# Fitting a helical minibinder to a DUF2190 family protein

An arginine stands out among the mostly small or uncharged residues at this site on our target, a DUF2190 family protein from Alphaproteobacteria. Facing it was a 68-residue minibinder with two helices. Every structure and outcome here comes from computer prediction, and none was measured at the bench.

Target sequence: MAIPPVSYSRDTPKGYPGMIATTEPHHIISMVVAQASANIPFGRGVLFGTVEDTVALPTAIGKFAGVAVVDRTIPHEQGEAYKPFDQISVMKNGTIWVTALVAVAQGDDVYMTPTGTFTNVSNSDANQLLVGAEWATVTSGANQLAKLRLGVTK

Starting binder: SAREQLRREIRNLQVEMEAYAEDHREIMRELRERGDYERAARFQEFFERVMESYQREMRRLQERLRAA

Predicted complex (target, then binder):
């Protein structure tokens, strides 16, 4: 009697940067990536651009517009990112998977770095506090996926 | 312990600093490829100020660790 040679290894389902994390009500707006913007990786924070209906990857502190939502129709060769002039989905309210730069705890303040990544410290005001945002996950180390909750009213 | 907490804070700051530097390189490359040298120069100036802030904070934490 022979044991079947096949064993199954199932990939554990995991969040992905820019993936909507819950079925809770959320608010996603459609914008255009500004001409002057660098490519915007999925799950990065974005600022309102200077042209109407545009957003850009941060290069300074500015007006937070939301988080870039993953778009599976974007070609893999583009590097999991939106490029200038792409139509981009931006979450203003809701819960979304992002990379937390460092270990975070539930309820920690959310700060956005000047390039649109996320942490829980101000770094002497170099990072921008996201009013109404909080971490909804606990992580144990650097660069782990975490749920970011946006638009928490007080 | 206080020493363990300070060591963790130092490691976290290093992670943030390295991530910021990597992003800066990539964004600068993209801006220069598009010929936007004015924005590249402004971002370089801003980057230098932020890196100085990281270095100041790093020194502060290391002094506290030495004293703990």
């Amino acid at each position: 009697m022979a044991i079947p040679p096949v064993s199954y290894s199932r990939d554990t389902p995991k969040g992905y940067p820019g993936m909507i994390a819950t079925t809770e009500p959320h608010h996603i707006i459609s914008m255009v990536v500004a001409q002057a913007s660098a490519n915007i990786p999925f799950g990065r924070g974005v600022l309102f651009g200077t042209v109407e209906d545009t957003v850009a990857l941060p290069t300074a502190i500015g007006k937070f517009a939301g988080v870039a939502v993953v778009d599976r129709t974007i070609p893999h060769e583009q590097g999991e990112a939106y490029k200038p002039f792409d139509q981009i989905s931006v979450m203003k309210n809701g819960t979304i998977w992002v990379t937390a730069l460092v270990a975070v705890a539930q309820g920690d303040d959310v700060y956005m770095t000047p390039t649109g990544t996320f942490t829980n410290v101000s770094n002497s005001d170099a990072n921008q506090l996201l009013v109404g945002a909080e971490w909804a996950t606990v992580t144990s180390g650097a660069n782990q996926l975490a749920k970011l909750r946006l638009g928490v009213t007080k | 312990s206080a020493r363990e907490q300070l060591r963790r804070e130092i490691r976290n700051l290093q992670v943030e600093m390295e991530a910021y530097a990597e992003d800066h390189r990539e964004i600068m490359r993209e801006l220069r490829e598009r010929g936007d040298y004015e924005r590249a120069a402004r971002f370089q100036e801003f980057f230098e100020r932020v890196m100085e802030s990281y270095q100041r904070e790093m020194r502060r934490l290391q002094e506290r660790l030495r004293a703990a």

In the starting model, that arginine, R44, formed a salt bridge with the binder's D23, midway along the first helix. Each design was built from the best so far, the baseline, and compared with it. All replacements were in the binder.

## 1. V15A

V15A gave a predicted loss. The binder's V15, in the first helix, had rested against the target's A142, and with alanine the model could not place the binder reliably. A lone methyl group probably offered too little nonpolar surface. The starting design remained the baseline.

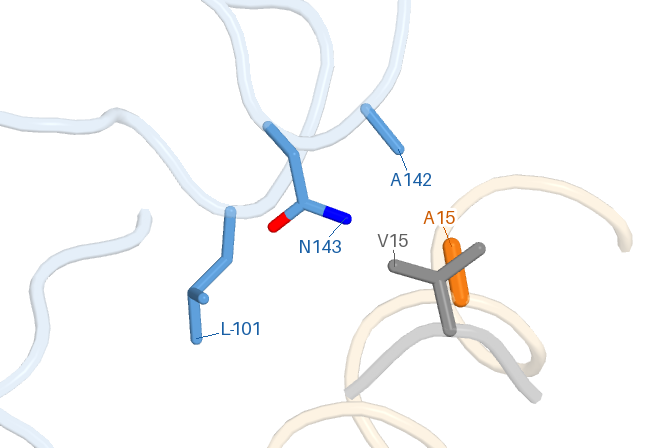
V15A beside the target's L101, A142 and N143, with the old side chain gray, the new one orange and target residues blue. The close-ups each come from a single predicted structure, whose polar contacts are dashed; the description keeps to bonds found in a majority of the models.

## 2. V15F

With V15F, the binder was far less likely to bind, by the model. An aromatic ring replaced the valine beside the target's A142, but no dependable complex emerged, so the contacts could not tell us why. The baseline stayed.

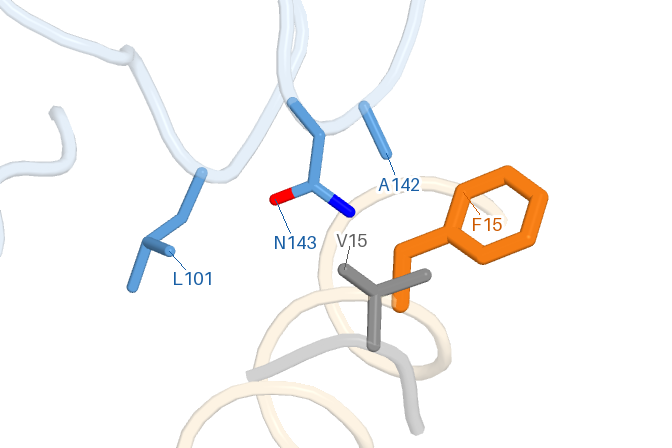
V15F near the target's L101, A142 and N143.

## 3. R39L

R39L improved predicted binding. In the second helix, the binder's R39 had touched the target's A36, and leucine reached both A36 and S37. A compact nonpolar side chain may suit these small loop residues better than a long, charged one.

Contacts shifted elsewhere too. The binder's E16 traded the target's L101 and V102 for a hydrogen bond to N127, while its R34 lost a hydrogen bond to the target's N39. The binder's F46 and V50 picked up the target's T59 and P114, respectively. This design became the baseline.

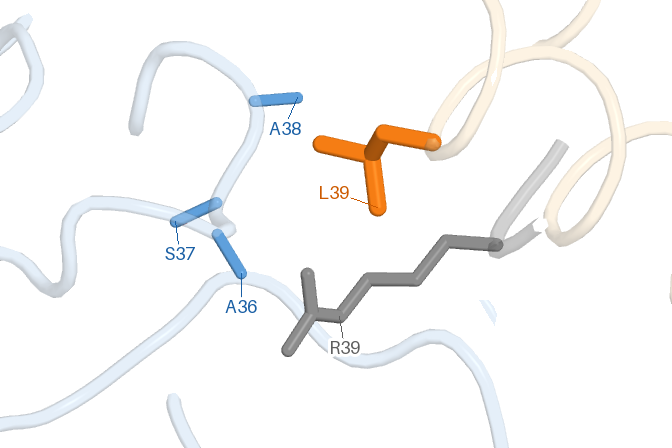
R39L alongside the target's A36, S37 and A38.

## 4. E16Y

E16Y was expected to reduce affinity sharply. The binder's E16, in the first helix, had hydrogen-bonded to the target's T119 and N127. Tyrosine kept the T119 bond, lost the N127 bond, and lay against L101, V102 and V121. Notice that touching more of the target did not help. Perhaps a flexible carboxylate suited this partly polar patch better than a rigid ring. Glutamate stayed.

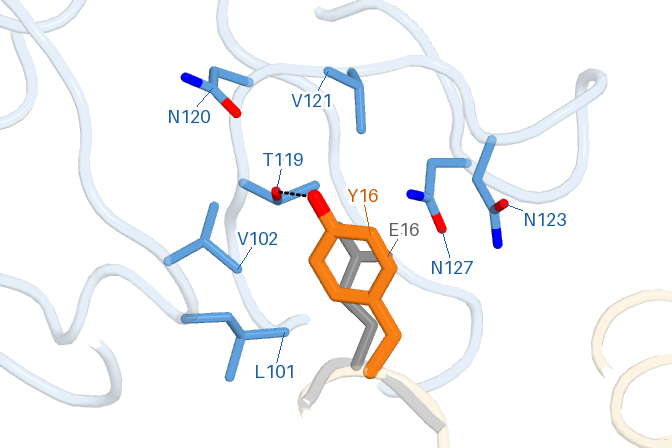
E16Y among the target's L101, V102, T119, V121, N123 and N127.

## 5. R34A

R34A scored far below the baseline. From the end of the first helix, the binder's R34 had hydrogen-bonded to the backbone of the target's S37. Alanine's side chain has neither the reach nor a donor for that bond, which may be why the binder's placement became uncertain. Arginine was retained.

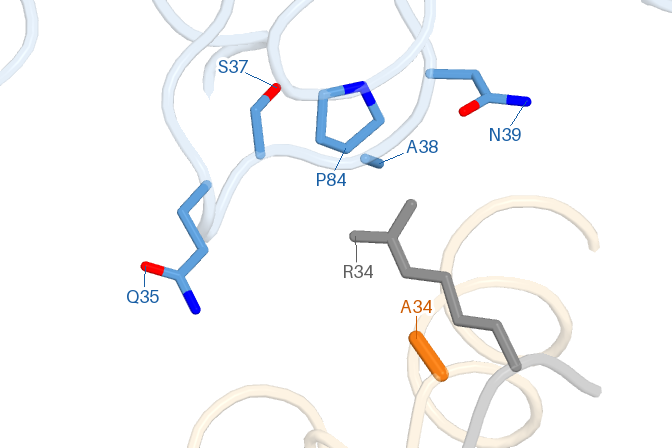
R34A near the target's S37, N39 and P84.

## 6. D23R + F46N

D23R + F46N brought a large predicted loss. Besides its salt bridge with the target's R44, the binder's D23 had hydrogen-bonded to T115. On the second helix, the binder's F46 had covered the target's T59, A60 and P114.

The model found no convincing arrangement for this pair. Arginine would set one positive charge against another, and asparagine would remove a broad nonpolar contact. Either could have been responsible, and neither was kept.

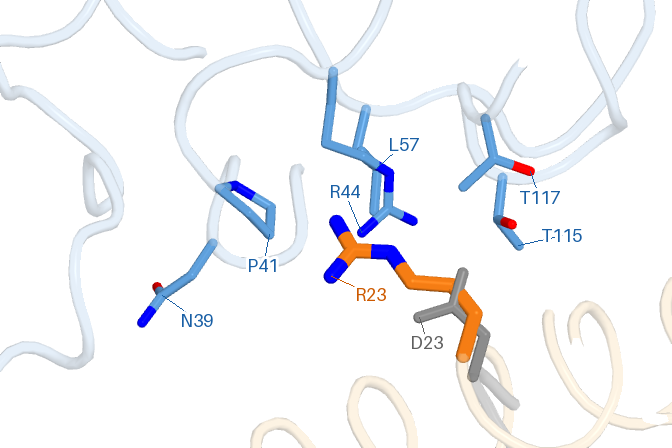
D23R near the target's R44, T115 and T117, with the variant overlaid on the earlier design's pose.

## 7. L13S + D23S

Predicted binding fell steeply with L13S + D23S. The binder's L13, in the first helix, had only grazed the target's N123, whereas its D23 had engaged R44 and T115. Serine cannot form a salt bridge, a plausible reason why the complex became uncertain. But losing leucine might also have unsettled the binder's helices, so we cannot assign the blame. Both replacements were dropped.

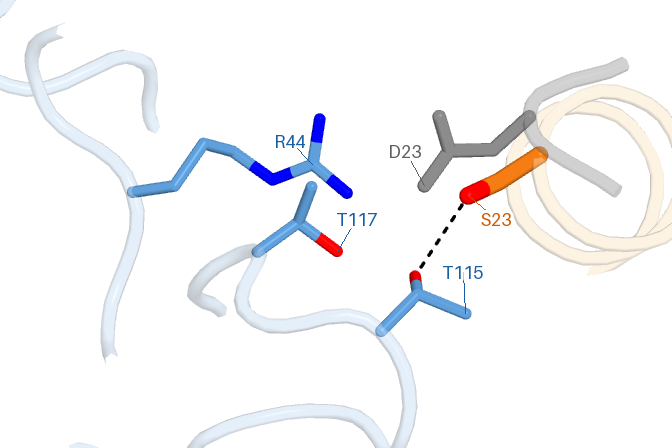
D23S facing the target's R44, T115 and T117.

## 8. R34D

R34D left the binder much less likely to bind, by the model. No reliable structure of the complex resulted. Aspartate is short and negatively charged, and like alanine it cannot donate arginine's hydrogen bond to the backbone of the target's S37. Both results suggested a need for a long donor here, and the baseline held.

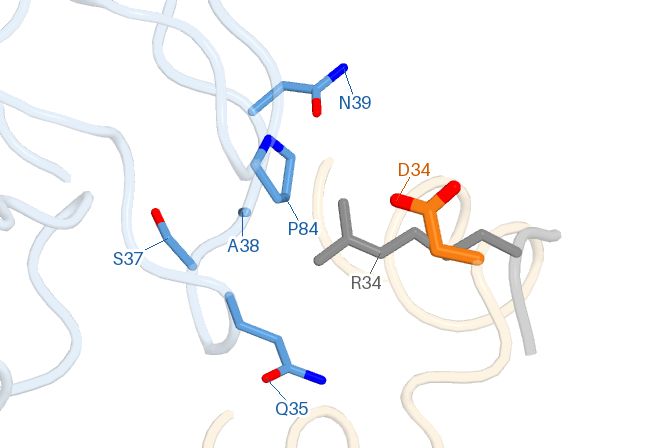
R34D near the target's S37, N39 and P84, with the variant superimposed on the earlier pose.

## 9. I27F

For I27F, the predicted loss was large. The binder's I27, in the first helix, had nestled among the target's A38, L57 and T115. With phenylalanine, the model could not settle on a binding position. The ring preserved nonpolar character but may have been too bulky for that space. Isoleucine stayed.

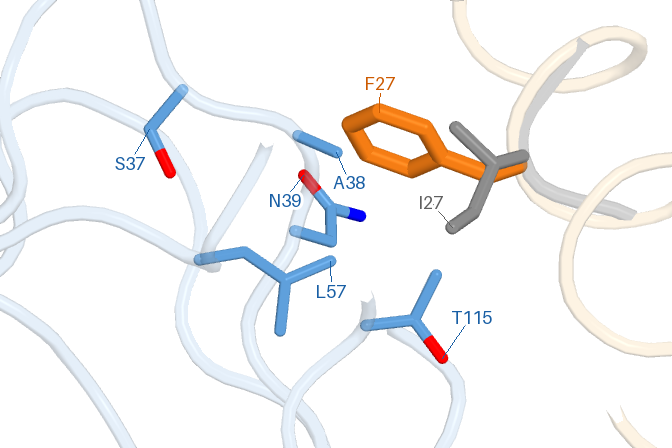
I27F among the target's A38, L57 and T115, with the variant placed in the earlier pose.

## 10. I27E

I27E was expected to reduce affinity greatly. Again the binder's placement was doubtful. Glutamate would bring a charge against the target's nonpolar A38 and L57, where shedding water is costly. Taken with phenylalanine, this suggested that both shape and hydrophobicity mattered. The baseline was unchanged.

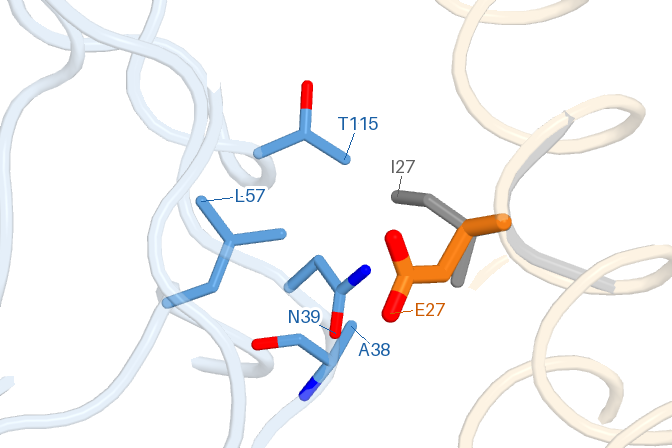
I27E beside the target's A38, L57 and T115, with the variant overlaid on the earlier pose.

## 11. E30A

E30A scored far below the baseline. About a helical turn beyond I27, the binder's E30 had lain along the target's A38 and N39 and hydrogen-bonded to the N39 backbone. Alanine removed the carboxylate and most of the side chain's length, either of which might explain why no trustworthy complex appeared. The replacement was discarded.

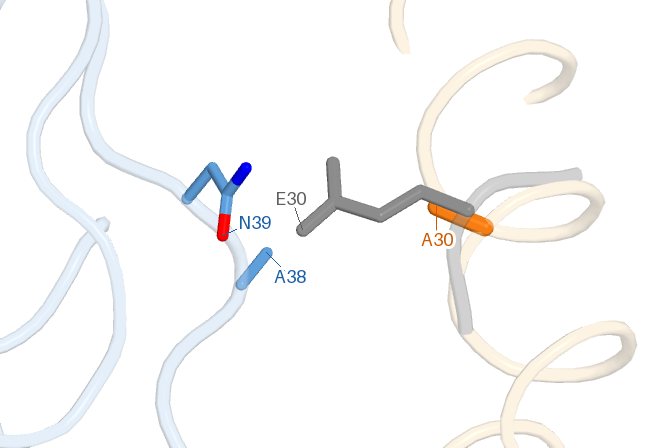
E30A next to the target's A38 and N39.

## 12. E30S

E30S also strongly reduced predicted binding. The model again left the interface unresolved. Serine can form hydrogen bonds, but it was probably too short to reach the backbone of the target's N39. Polarity alone did not seem sufficient, and glutamate remained.

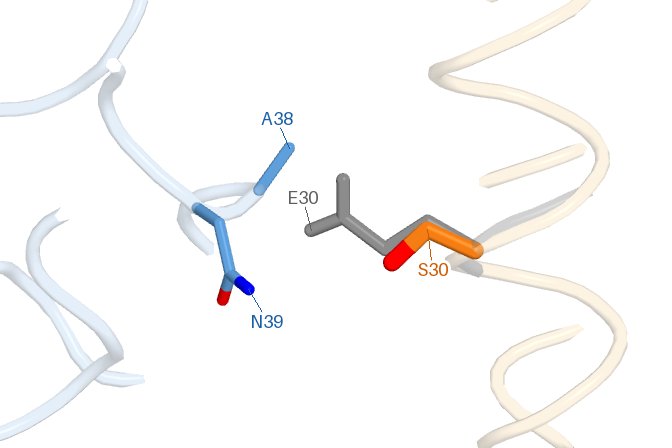
E30S next to the target's A38 and N39.

## 13. D23M

D23M produced a large predicted loss. Methionine has no charge to pair with the target's R44 and is a poor hydrogen-bond partner for T115, and the binder found no well-defined position. This time position 23 changed alone, giving us direct support for the aspartate's importance. The baseline kept it.

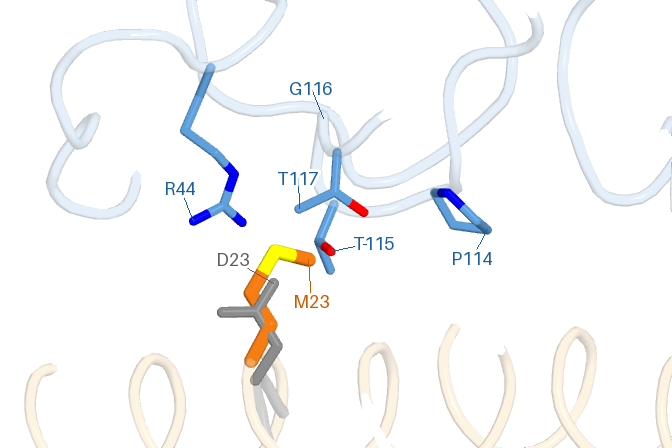
D23M near the target's R44, P114 and T115, with the variant superimposed on the earlier pose.

## 14. V15F

V15F, now made alongside R39L, gave a predicted gain. In this baseline, the binder's V15 had touched the target's V102 and A142. Phenylalanine kept A142 and exchanged V102 for L101 and N143, plausibly covering more nonpolar surface. The binder's E16 regained the target's L101 and V102 and hydrogen-bonded to N123, while the binder's I27 lost the target's L57.

Remember that this same replacement fared far worse in design 2. The only sequence difference was R39L, on the other helix. That leucine may have steadied the binder enough to accommodate the ring, though the contacts did not establish this. The design became the new baseline.

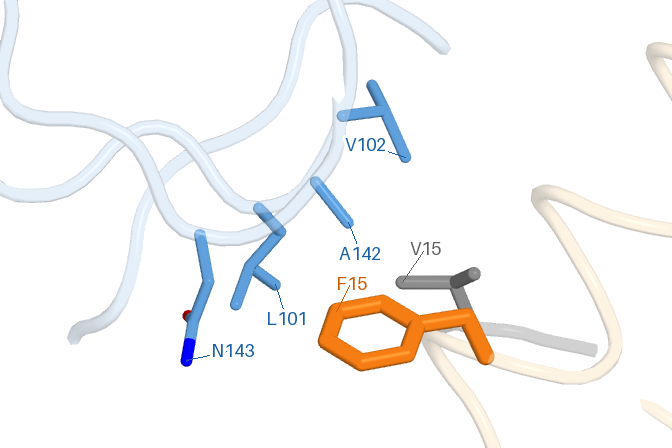
V15F among the target's L101, V102, A142 and N143.

## 15. E57D

With E57D, predicted binding was heavily reduced. The binder's E57, in the second helix, had leaned on the target's N123 and hydrogen-bonded to S124. Aspartate, one carbon shorter, lost N123 but bonded to both the side chain and backbone of S124.

Farther away, the binder's D23, I27 and F46 lost packing against the target's T115, A38 and P58, respectively, although I27 regained the target's L57. The shorter side chain may have shifted the whole binder, but the local contacts hardly explained so large a drop. Glutamate was kept.

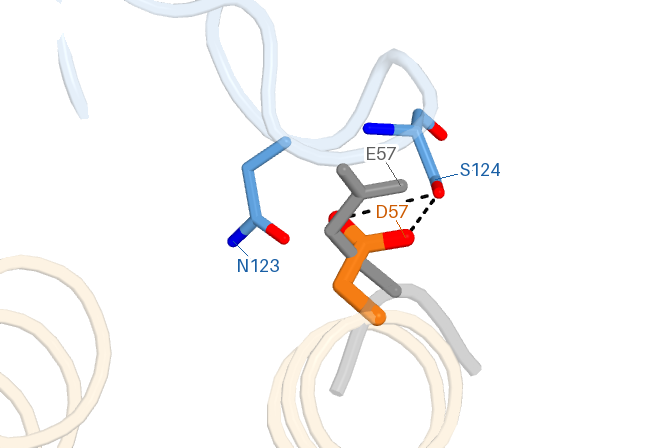
E57D beside the target's N123 and S124.

## 16. D36L + F43T

D36L + F43T scored above the baseline. In the loop between the helices, the binder's D36 had barely brushed the target's Q35, whereas leucine settled against the target's A36. On the second helix, threonine kept phenylalanine's contact with the target's T59 using a smaller side chain.

The binder's I27 recovered the target's L57, its R34 again hydrogen-bonded to the target's N39, and its F46 reached the target's I61. Meanwhile, the binder's L13 lost the target's N123, and its E16 lost hydrogen bonds to N123 and N127. The binder may have seated more closely at its loop end, but neither replacement could be credited alone. Both were carried forward.

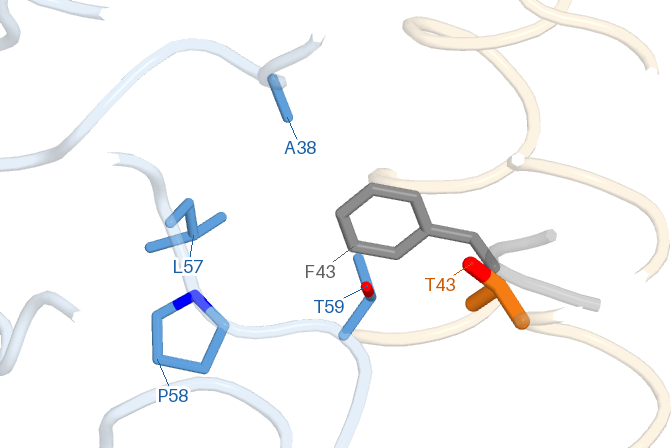
F43T near the target's A38, L57, P58 and T59.

## What this target wants from a binder

The best design overall carried V15F + D36L + R39L + F43T. It scored far above the start, with a confidently predicted interface.

Final binder: SAREQLRREIRNLQFEMEAYAEDHREIMRELRERGLYELAARTQEFFERVMESYQREMRRLQERLRAA

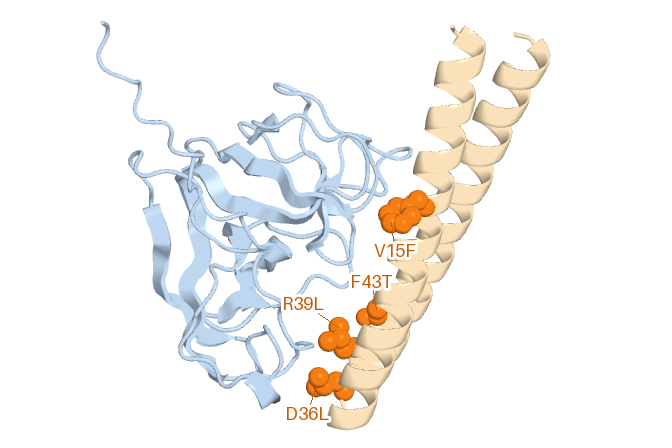
The final complex, with the target pale blue, the binder pale orange and side chains that differ from the start as orange spheres.

The predictions favored a precise set of side chains along the binder's first helix. Position 23 called for aspartate facing the target's R44 and T115, and position 27 for a branched nonpolar residue against A38 and L57. Glutamate at 30 and arginine at 34 offered the reach to bond with the target's backbone at N39 and S37, respectively. Glutamate was also preferred at 16, beside the target's T119.

Around these, the model favored leucine at binder position 39 against the target's A36 and, with that in place, phenylalanine at 15 against L101 and A142. Leucine at 36 and threonine at 43 were supported only as a pair. The binder's Y20 and F46 lay against the target's P114, but neither was tested alone.

The predictions argued against removing the binder's negative charge at 23, shortening the side chains at 15, 30, 34 or 57, placing tyrosine at 16, or putting a ring or a charge at 27.